# Mutating a minibinder against a Legionella conjugative transfer protein

The target is a Type-F conjugative transfer system protein from Legionella.

Target sequence: MKRLFGAVISMSLCCTCSAKSLGVLGHTFPVKEKSLLVLISERVQMMQKDGQWEDLERRWKDKVSSRVLRPSPLNLMRAKQNETHYYLPEAIAYKDILNDKGEVIVSKGTRVNALSQLPSYSPVWLFINFDDPAQQRFAQRIIQKHPEVDVILTGGNVAEAEQQTNQPIYFDQEARITAKLKINHVPALVTRINDSLKIEELVIGENGHAL

Starting binder sequence: MKKKKKEKKKKLKEYYEKLKSLFRFLAQLKGRPVPDEYLEIFDDIVEQAARSSGGKPSKKSLNSAFLLFYLEVV

Predicted starting complex, target first:
């Protein structure tokens, strides 16, 4: 059984991790955006402390600075033809992974799929440019059909999209996700097929209907 | 009422820590050991993903944040 107080498990590093999910930390610290992410990190640390979860929920209704609200657009164009491809979210061990006793616990070349670790998760992700009214209308149709959809912006104002859709809104900053998934046109719909992501770039009309 | 709400919060927190451990494992497979400071970015993404639902995370939003974060980083 896993203890979800990772601080106890991760700090001690003894073989107490029954699932041994806490590996040896490297000496490199890839620090992402420091400005607003640092501010958000301080609020998350409050969440990890006793009693702050509900207070965090309330504070997230507070607005964030304008820079987070309208990230730089990715400038992905609308699809001119429907296109479908697949992505396998697989990690492959680049070398033998050892425990603290020097024993091999994962052999080089072992493949682990991130989705297979989430067997009950069935994502519906919609990548859109919210500055495009046709894509706004398409998103509303998708939300009605799939209320569980996660809307990921490639352009537009995050706060406006959140208010209009009443959905969690994510933004693919610097094209990190769209580049990984090889999404070249929007709107794009991502769903799960077995342990792969199915990506569909869709042609839409001005009224937001798929063509 | 208060007891049921506290229990749901505890179960979600436990699931959240499970996802962080899974992320560390997957990143380690690719030779990208993840210091605790880097996992604070994951915490930020989880909070952002919960924001539009009134700041109330769910198992679904945690799964979404995990996989999006995995794709971004790993």

All structures and binding effects described here are predicted by computer, not measured in a laboratory.

## Gly31Phe/Asn63Val

Gly31Phe/Asn63Val seems to diminish predicted affinity sharply relative to the starting design, which remains the parent. Val63 still packs against target Tyr121, but Phe31 finds no steady partner. The binder shifts, and its Leu29 loses a backbone hydrogen bond to target Tyr94. Glycine allows backbone angles that phenylalanine disfavors, so the loop at 31 may be strained.

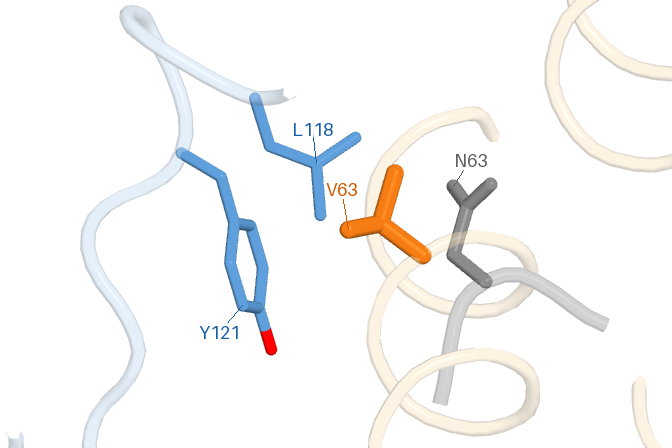
Asn63Val beside target Leu118 and Tyr121, with the old side chain gray, the new one orange and target residues blue. Dashes in these pictures mark polar contacts in a single prediction; the text counts only contacts that most of the models share.

## Lys9Leu/Gly54Glu

The Lys9Leu/Gly54Glu variant is predicted to bind about as well as the parent, and is not kept. The pose differs, but neither position, in helix 1 or in a loop, holds a steady contact before or after.

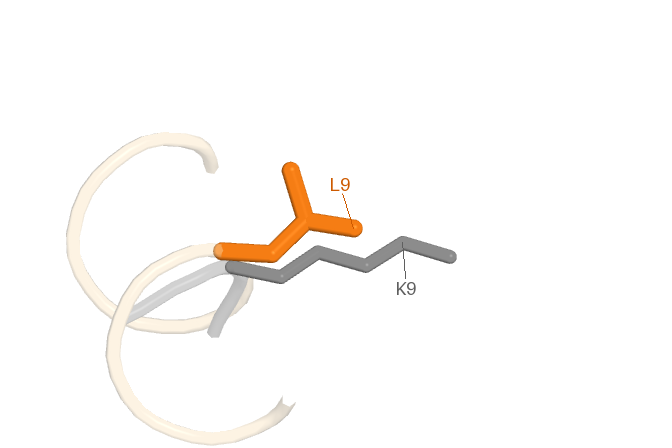
Lys9Leu, with the old binder laid onto the new pose and no target residue near enough to draw.

## Pro35Phe/Glu37Ile/Ser52His/Ser64Arg

In our computational screen, Pro35Phe/Glu37Ile/Ser52His/Ser64Arg is predicted to weaken binding greatly. Only position 64, in helix 3, has steady contacts. Serine hydrogen-bonds to target Tyr121 and Asp150, whereas arginine, in a different pose, forms a salt bridge with Asp150 and a hydrogen bond to target Tyr170. The long side chain may not fit the serine's site, though the other mutations could contribute.

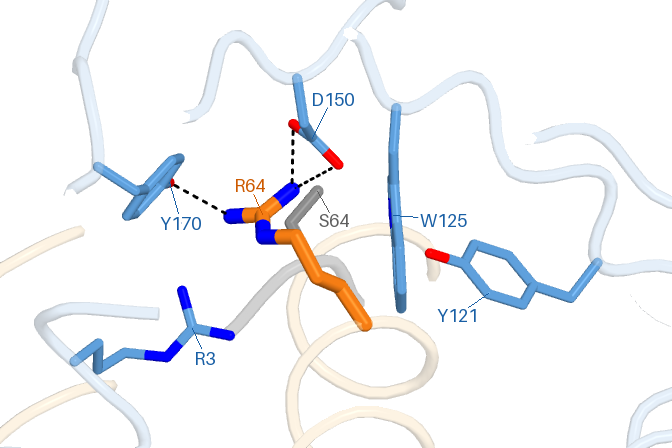
Ser64Arg among target Tyr121, Trp125, Asp150 and Tyr170.

## Pro35Arg/Glu37Leu

When Pro35Arg/Glu37Leu is modeled, the complex is strongly destabilized and adopts a different pose. Neither position steadily touches the target before or after, so contacts do not explain the loss. As in the previous design, a hydrophobic residue replaces Glu37 early in helix 2, which might disturb the binder itself.

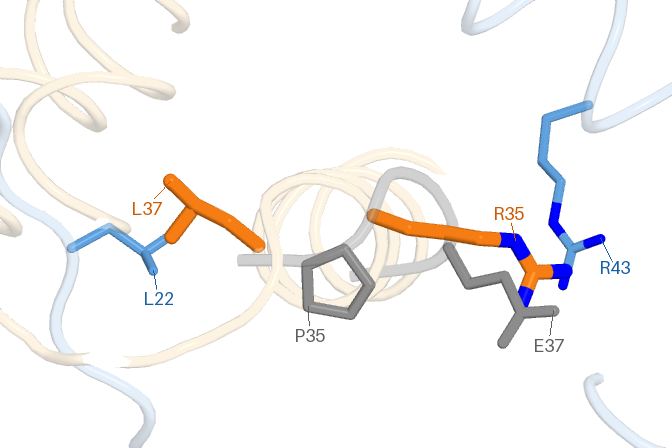
Pro35Arg/Glu37Leu near target Leu22 and Arg43, with the old binder laid onto the new pose.

## Gln28Phe/Glu72Ala

Gln28Phe/Glu72Ala seems to enhance predicted affinity, and this design becomes the parent. In helix 1, Phe28 packs against target Ile97 as glutamine did, but offers a more hydrophobic surface. In helix 3, Glu72 gives up its salt bridge with target Arg176, and alanine packs against target Ile177 in a new pose. Both mutations put nonpolar groups against isoleucines, and either could account for the gain.

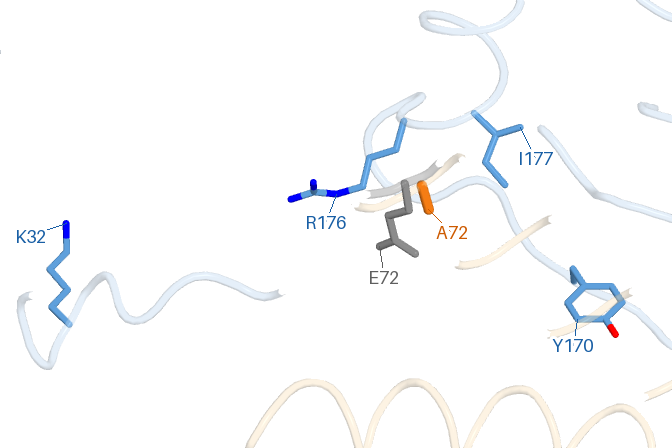
Glu72Ala near target Tyr170, Arg176 and Ile177.

## Asp36Ile/Asn63Trp/Ala72Tyr

The Asp36Ile/Asn63Trp/Ala72Tyr variant is predicted to bind far worse, with no reliable pose to inspect. In the parent, Asp36 has no steady contact, Asn63 meets target Tyr121 and Ala72 meets target Ile177. Large rings at those two contact sites may crowd helix 3 off the surface.

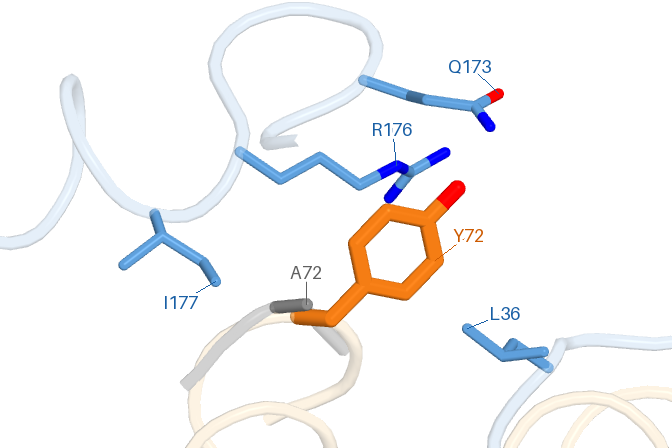
Ala72Tyr, laid onto the parent's pose, near target Gln173, Arg176 and Ile177.

## Lys13Leu/Asp36Glu/Glu47Asn

Our screen predicts that Lys13Leu/Asp36Glu/Glu47Asn leaves binding essentially unchanged, and the parent stays. As the pose shifts, position 13 loses its packing against target Trp53 and position 47 its packing against target Trp60, while 36 remains without a partner. Those two contacts appear dispensable here.

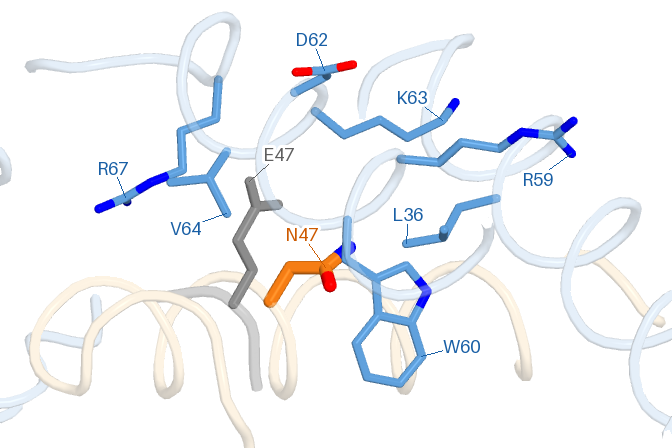
Glu47Asn near target Arg59, Trp60 and Lys63.

## Leu29Phe/Glu40Asn/Ser64Asn

Modeling Leu29Phe/Glu40Asn/Ser64Asn gives a much less stable complex. Leu29, near the end of helix 1, packs against target Ala91, Ala93 and Val112. Phenylalanine also reaches target Ile92, Ile97 and Val106, but loses the backbone hydrogen bond to Tyr94. Asn64 keeps the serine's hydrogen-bond partners, and position 40 has no steady contact. Binder Leu71 also loses its backbone bond to target Lys180, suggesting that extra bulk at 29 or 64 unseats the binder.

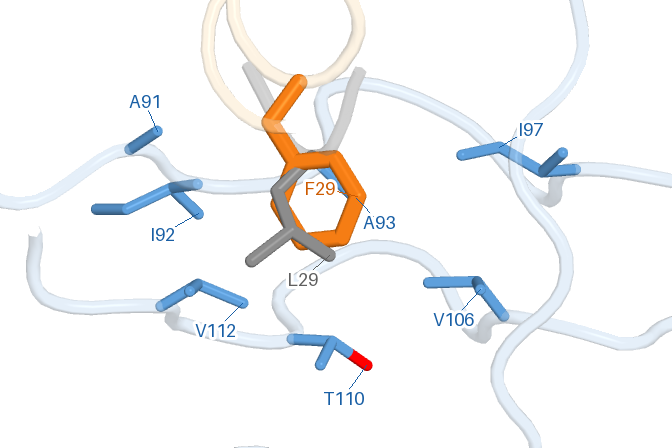
Leu29Phe among target Ala91, Ala93, Ile97, Val106 and Val112.

## Lys20Phe/Arg24Ser/Leu29Tyr/Asp43Trp

Lys20Phe/Arg24Ser/Leu29Tyr/Asp43Trp seems to cut predicted affinity severely, and no trustworthy pose emerges. In the parent, Lys20 grazes target Met47, Arg24 has no steady partner and Asp43 packs against target Leu56. A second aromatic at 29 accompanies a large loss, which suggests a site sized for leucine without proving it.

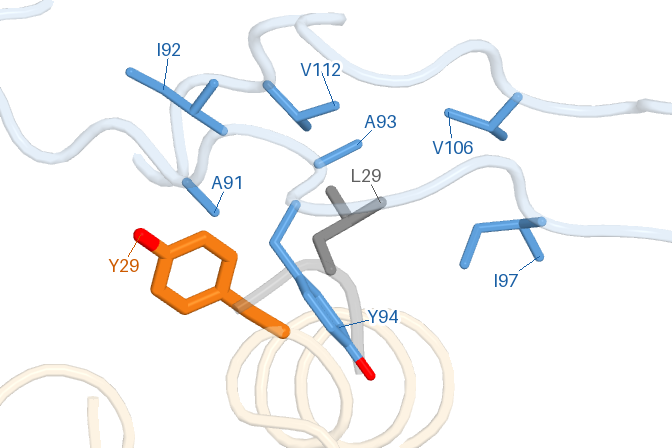
Leu29Tyr, laid onto the parent's pose, near target Ala91, Ala93, Tyr94 and Val112.

## Leu26Tyr/Glu47Gln

The Leu26Tyr/Glu47Gln variant is expected to bind worse than the parent. Tyr26 keeps the leucine's partners, target Val112 and Ala114, while Gln47 keeps target Trp60 and adds Lys63. Since position 47 tolerated asparagine, the likelier cause is a bulky, hydroxyl-bearing ring against small nonpolar side chains.

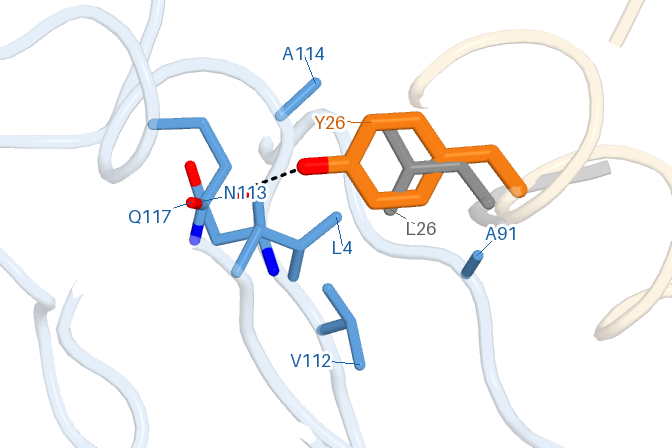
Leu26Tyr beside target Ala91, Val112 and Ala114.

## Pro35Thr/Leu39Trp/Lys60Arg

In our screen, Pro35Thr/Leu39Trp/Lys60Arg is predicted to strengthen binding, and it becomes the parent. Arg60, in helix 3, keeps packing against target Glu148 but trades the lysine's Asp150 salt bridge and Glu148 backbone bond for packing on Tyr121 and a hydrogen bond to the Ser122 backbone. Its flat guanidinium group may suit an aromatic neighbor. Thr35 has no steady contact and Trp39 only brushes target Gln52. The shifted pose also pairs binder Asp44 with target Arg59 and binder Lys20 with target Gln52, so credit cannot go to arginine alone.

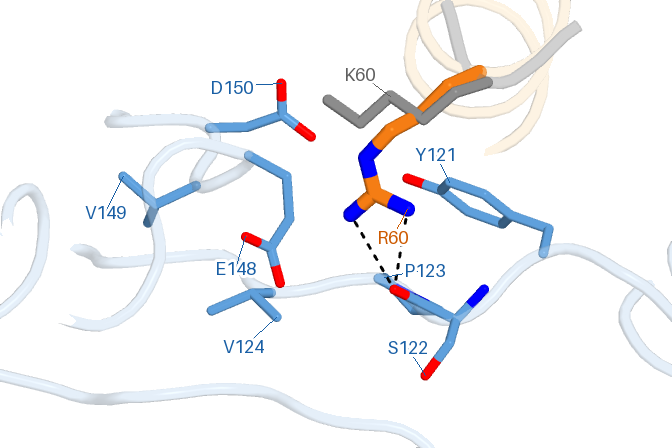
Lys60Arg among target Tyr121, Ser122, Glu148 and Asp150.

## Ile41Val/Pro57Ser/Ser64Gly/Phe69Tyr

When Ile41Val/Pro57Ser/Ser64Gly/Phe69Tyr is modeled, the complex is destabilized. Glycine at 64 has no hydroxyl to bond with target Tyr121 and Asp150, and Ser57 loses the proline's packing on target Trp60. Binder Leu12 and Lys13 also let go of target Trp53. Positions 41 and 69 make no steady contacts, so the losses at 57 and 64 are the more direct explanation.

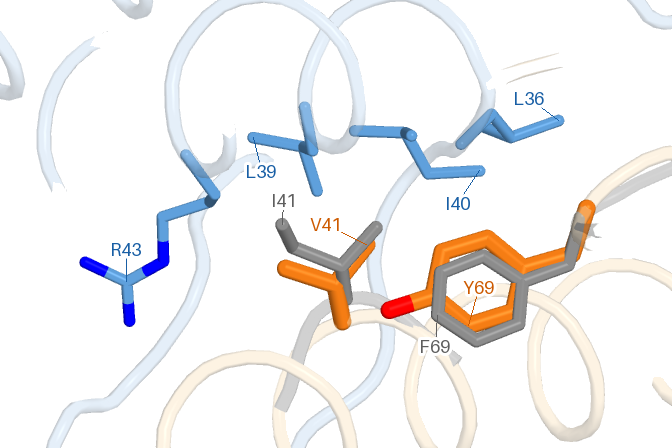
Ile41Val/Phe69Tyr near target Leu36, Leu39, Ile40 and Arg43, with the old binder laid onto the new pose.

## Ser21Val/Leu67Trp/Leu68Asp/Leu71Gln

Ser21Val/Leu67Trp/Leu68Asp/Leu71Gln seems to diminish predicted affinity drastically. The parent's three helix 3 leucines all pack against target Trp125, and between them cover Leu115, Ile152, Ile177 and Leu181. In the variant's different pose, Trp67 still reaches Trp125, but Asp68 pairs with target Arg67, Gln71 bonds to target Asp172, and Val21 lands on target Tyr121. These new contacts probably cannot repay the loss of hydrophobic burial.

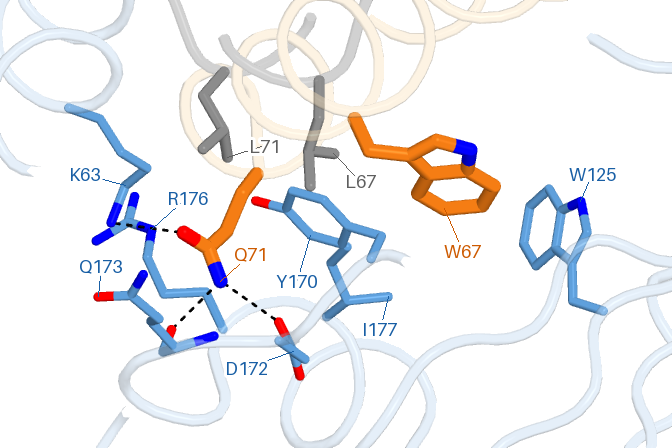
Leu71Gln/Leu67Trp near target Trp125, Tyr170, Asp172 and Ile177, with the old binder laid onto the new pose.

## Leu22Ile/Ala49Ser/Arg60Leu/Leu71Tyr

The Leu22Ile/Ala49Ser/Arg60Leu/Leu71Tyr variant is predicted to bind far worse and yields no dependable pose. All four positions contact the target in the parent: 22 at Leu37 and Gln117, 49 at Tyr170, 60 around Ser122, and 71 among Tyr87, Trp125, Ile177 and Leu181. Leu60 cannot supply the arginine's side-chain hydrogen bond, and Tyr71 may overfill its site, but the effects cannot be separated.

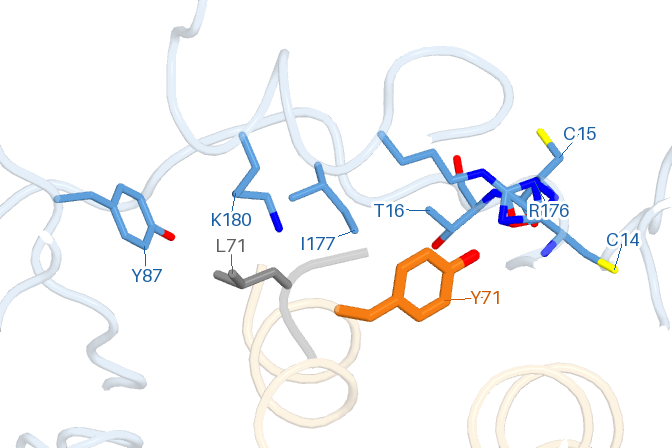
Leu71Tyr, laid onto the parent's pose, near target Tyr87, Ile177 and Lys180.

## Lys13Phe/Tyr38Glu/Gln48Ser

Our screen predicts little change in binding for Lys13Phe/Tyr38Glu/Gln48Ser, so the parent stays. Phe13 gives up a salt bridge with target Glu54 but spreads across Met47, Trp53 and Leu56. Ser48, in helix 2, loses the glutamine's hydrogen bonds to target Glu162 and the Ile169 backbone. Position 38 has no steady contact. Gains and losses may cancel, or these contacts may matter little.

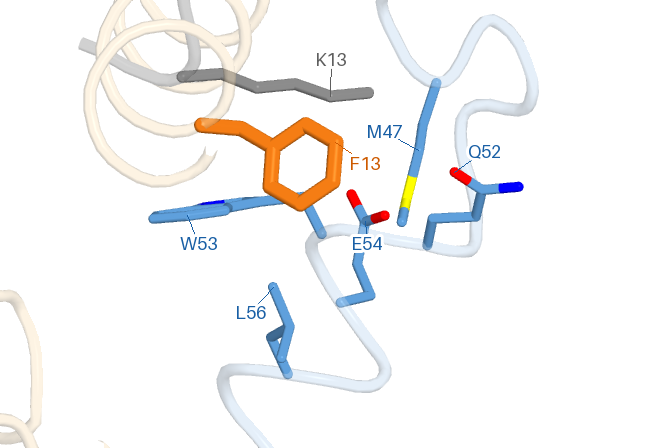
Lys13Phe beside target Met47, Trp53, Glu54 and Leu56.

## Leu22Asn/Gln48Ser/Arg51Ala

With Leu22Asn/Gln48Ser/Arg51Ala, the modeled complex is less stable. Asn22 leaves target Leu37 and only grazes Gln117, Ser48 has no steady contact, and Ala51 loses the arginine's salt bridge with target Glu162. Because Gln48Ser also appeared in a neutral design, suspicion falls on 22 and 51, although removing both of Glu162's partners together could matter.

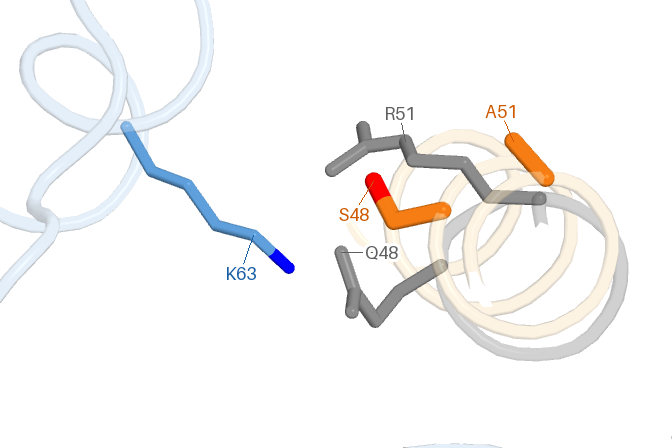
Gln48Ser/Arg51Ala near target Lys63, with the old binder laid onto the new pose.

## Lys30Gln/Pro33Glu/Glu47Ala/Gln48Ala

Lys30Gln/Pro33Glu/Glu47Ala/Gln48Ala seems to enhance predicted affinity, and it becomes the parent. Gln30 keeps the contact with target Ala91, and Glu33 has no steady partner. Ala47 loses a salt bridge with target Arg59 but packs on Trp60 and Lys63, while Ala48 gives up its hydrogen bonds and rests on target Tyr170. Alanine favors helices and may let helix 2 settle against these rings, though no mutation is isolated. In the shifted pose, binder Lys9 engages target Trp53 and Glu54, and binder Tyr16 reaches Trp60.

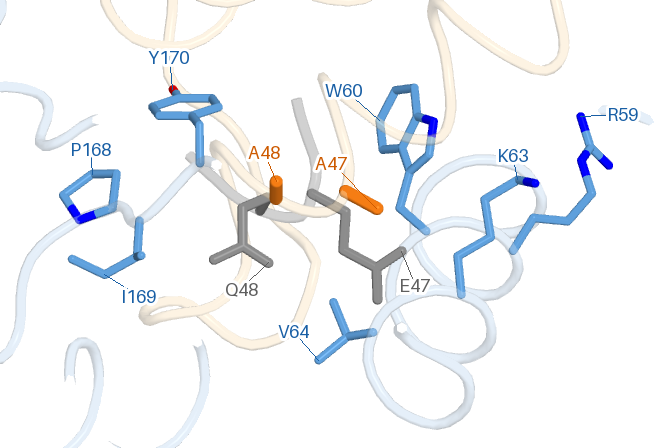
Gln48Ala/Glu47Ala near target Trp60, Lys63, Ile169 and Tyr170.

## The best design

The best design combines Gln28Phe/Glu72Ala, Pro35Thr/Leu39Trp/Lys60Arg and Lys30Gln/Pro33Glu/Glu47Ala/Gln48Ala. It is predicted to bind far better than the starting design, with a confidently modeled interface.

Final binder sequence: MKKKKKEKKKKLKEYYEKLKSLFRFLAFLQGREVTDEYWEIFDDIVAAAARSSGGKPSKRSLNSAFLLFYLAVV

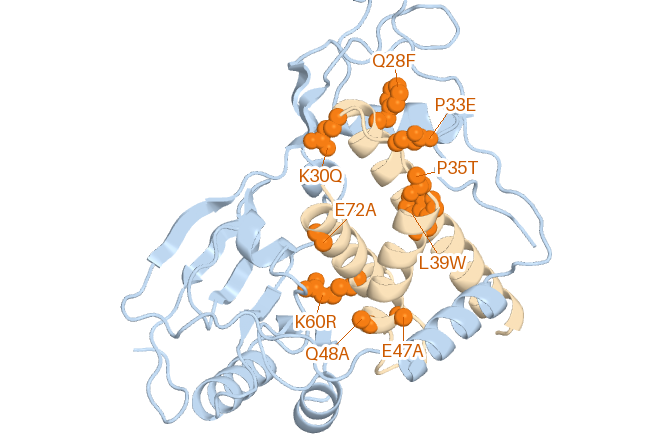
The final complex, with the target pale blue, the binder pale orange and side chains that differ from the start as orange spheres.

## What this target wants from a binder

Because mutations came in groups, preferences at single positions are inferences. On helix 3, the predictions favor leucines at 67, 68 and 71 over the hydrophobic patch around target Trp125. Beside them, they favor Ser64 bonding to target Tyr121 and Asp150, with Asn63 and Arg60 against Tyr121, and a small residue at 72 against target Ile177.

On helix 1, they favor leucines at 22, 26 and 29, facing target Gln117, Ala114, Val112 and Ala91. Leu29 keeps its backbone bond to target Tyr94, and phenylalanine at 28 suits target Ile97. On helix 2 and the following loop, they favor alanines at 47 and 48 against target Trp60 and Tyr170, Arg51 paired with target Glu162, and Pro57 on Trp60.

The predictions argue against aromatic rings at 26, 29, 63, 71 and 72, polar replacements for the interface leucines, and changes to Ser64 or hydrophobic swaps at Glu37. They also give little reason to preserve every salt bridge, since each improved design gives one up.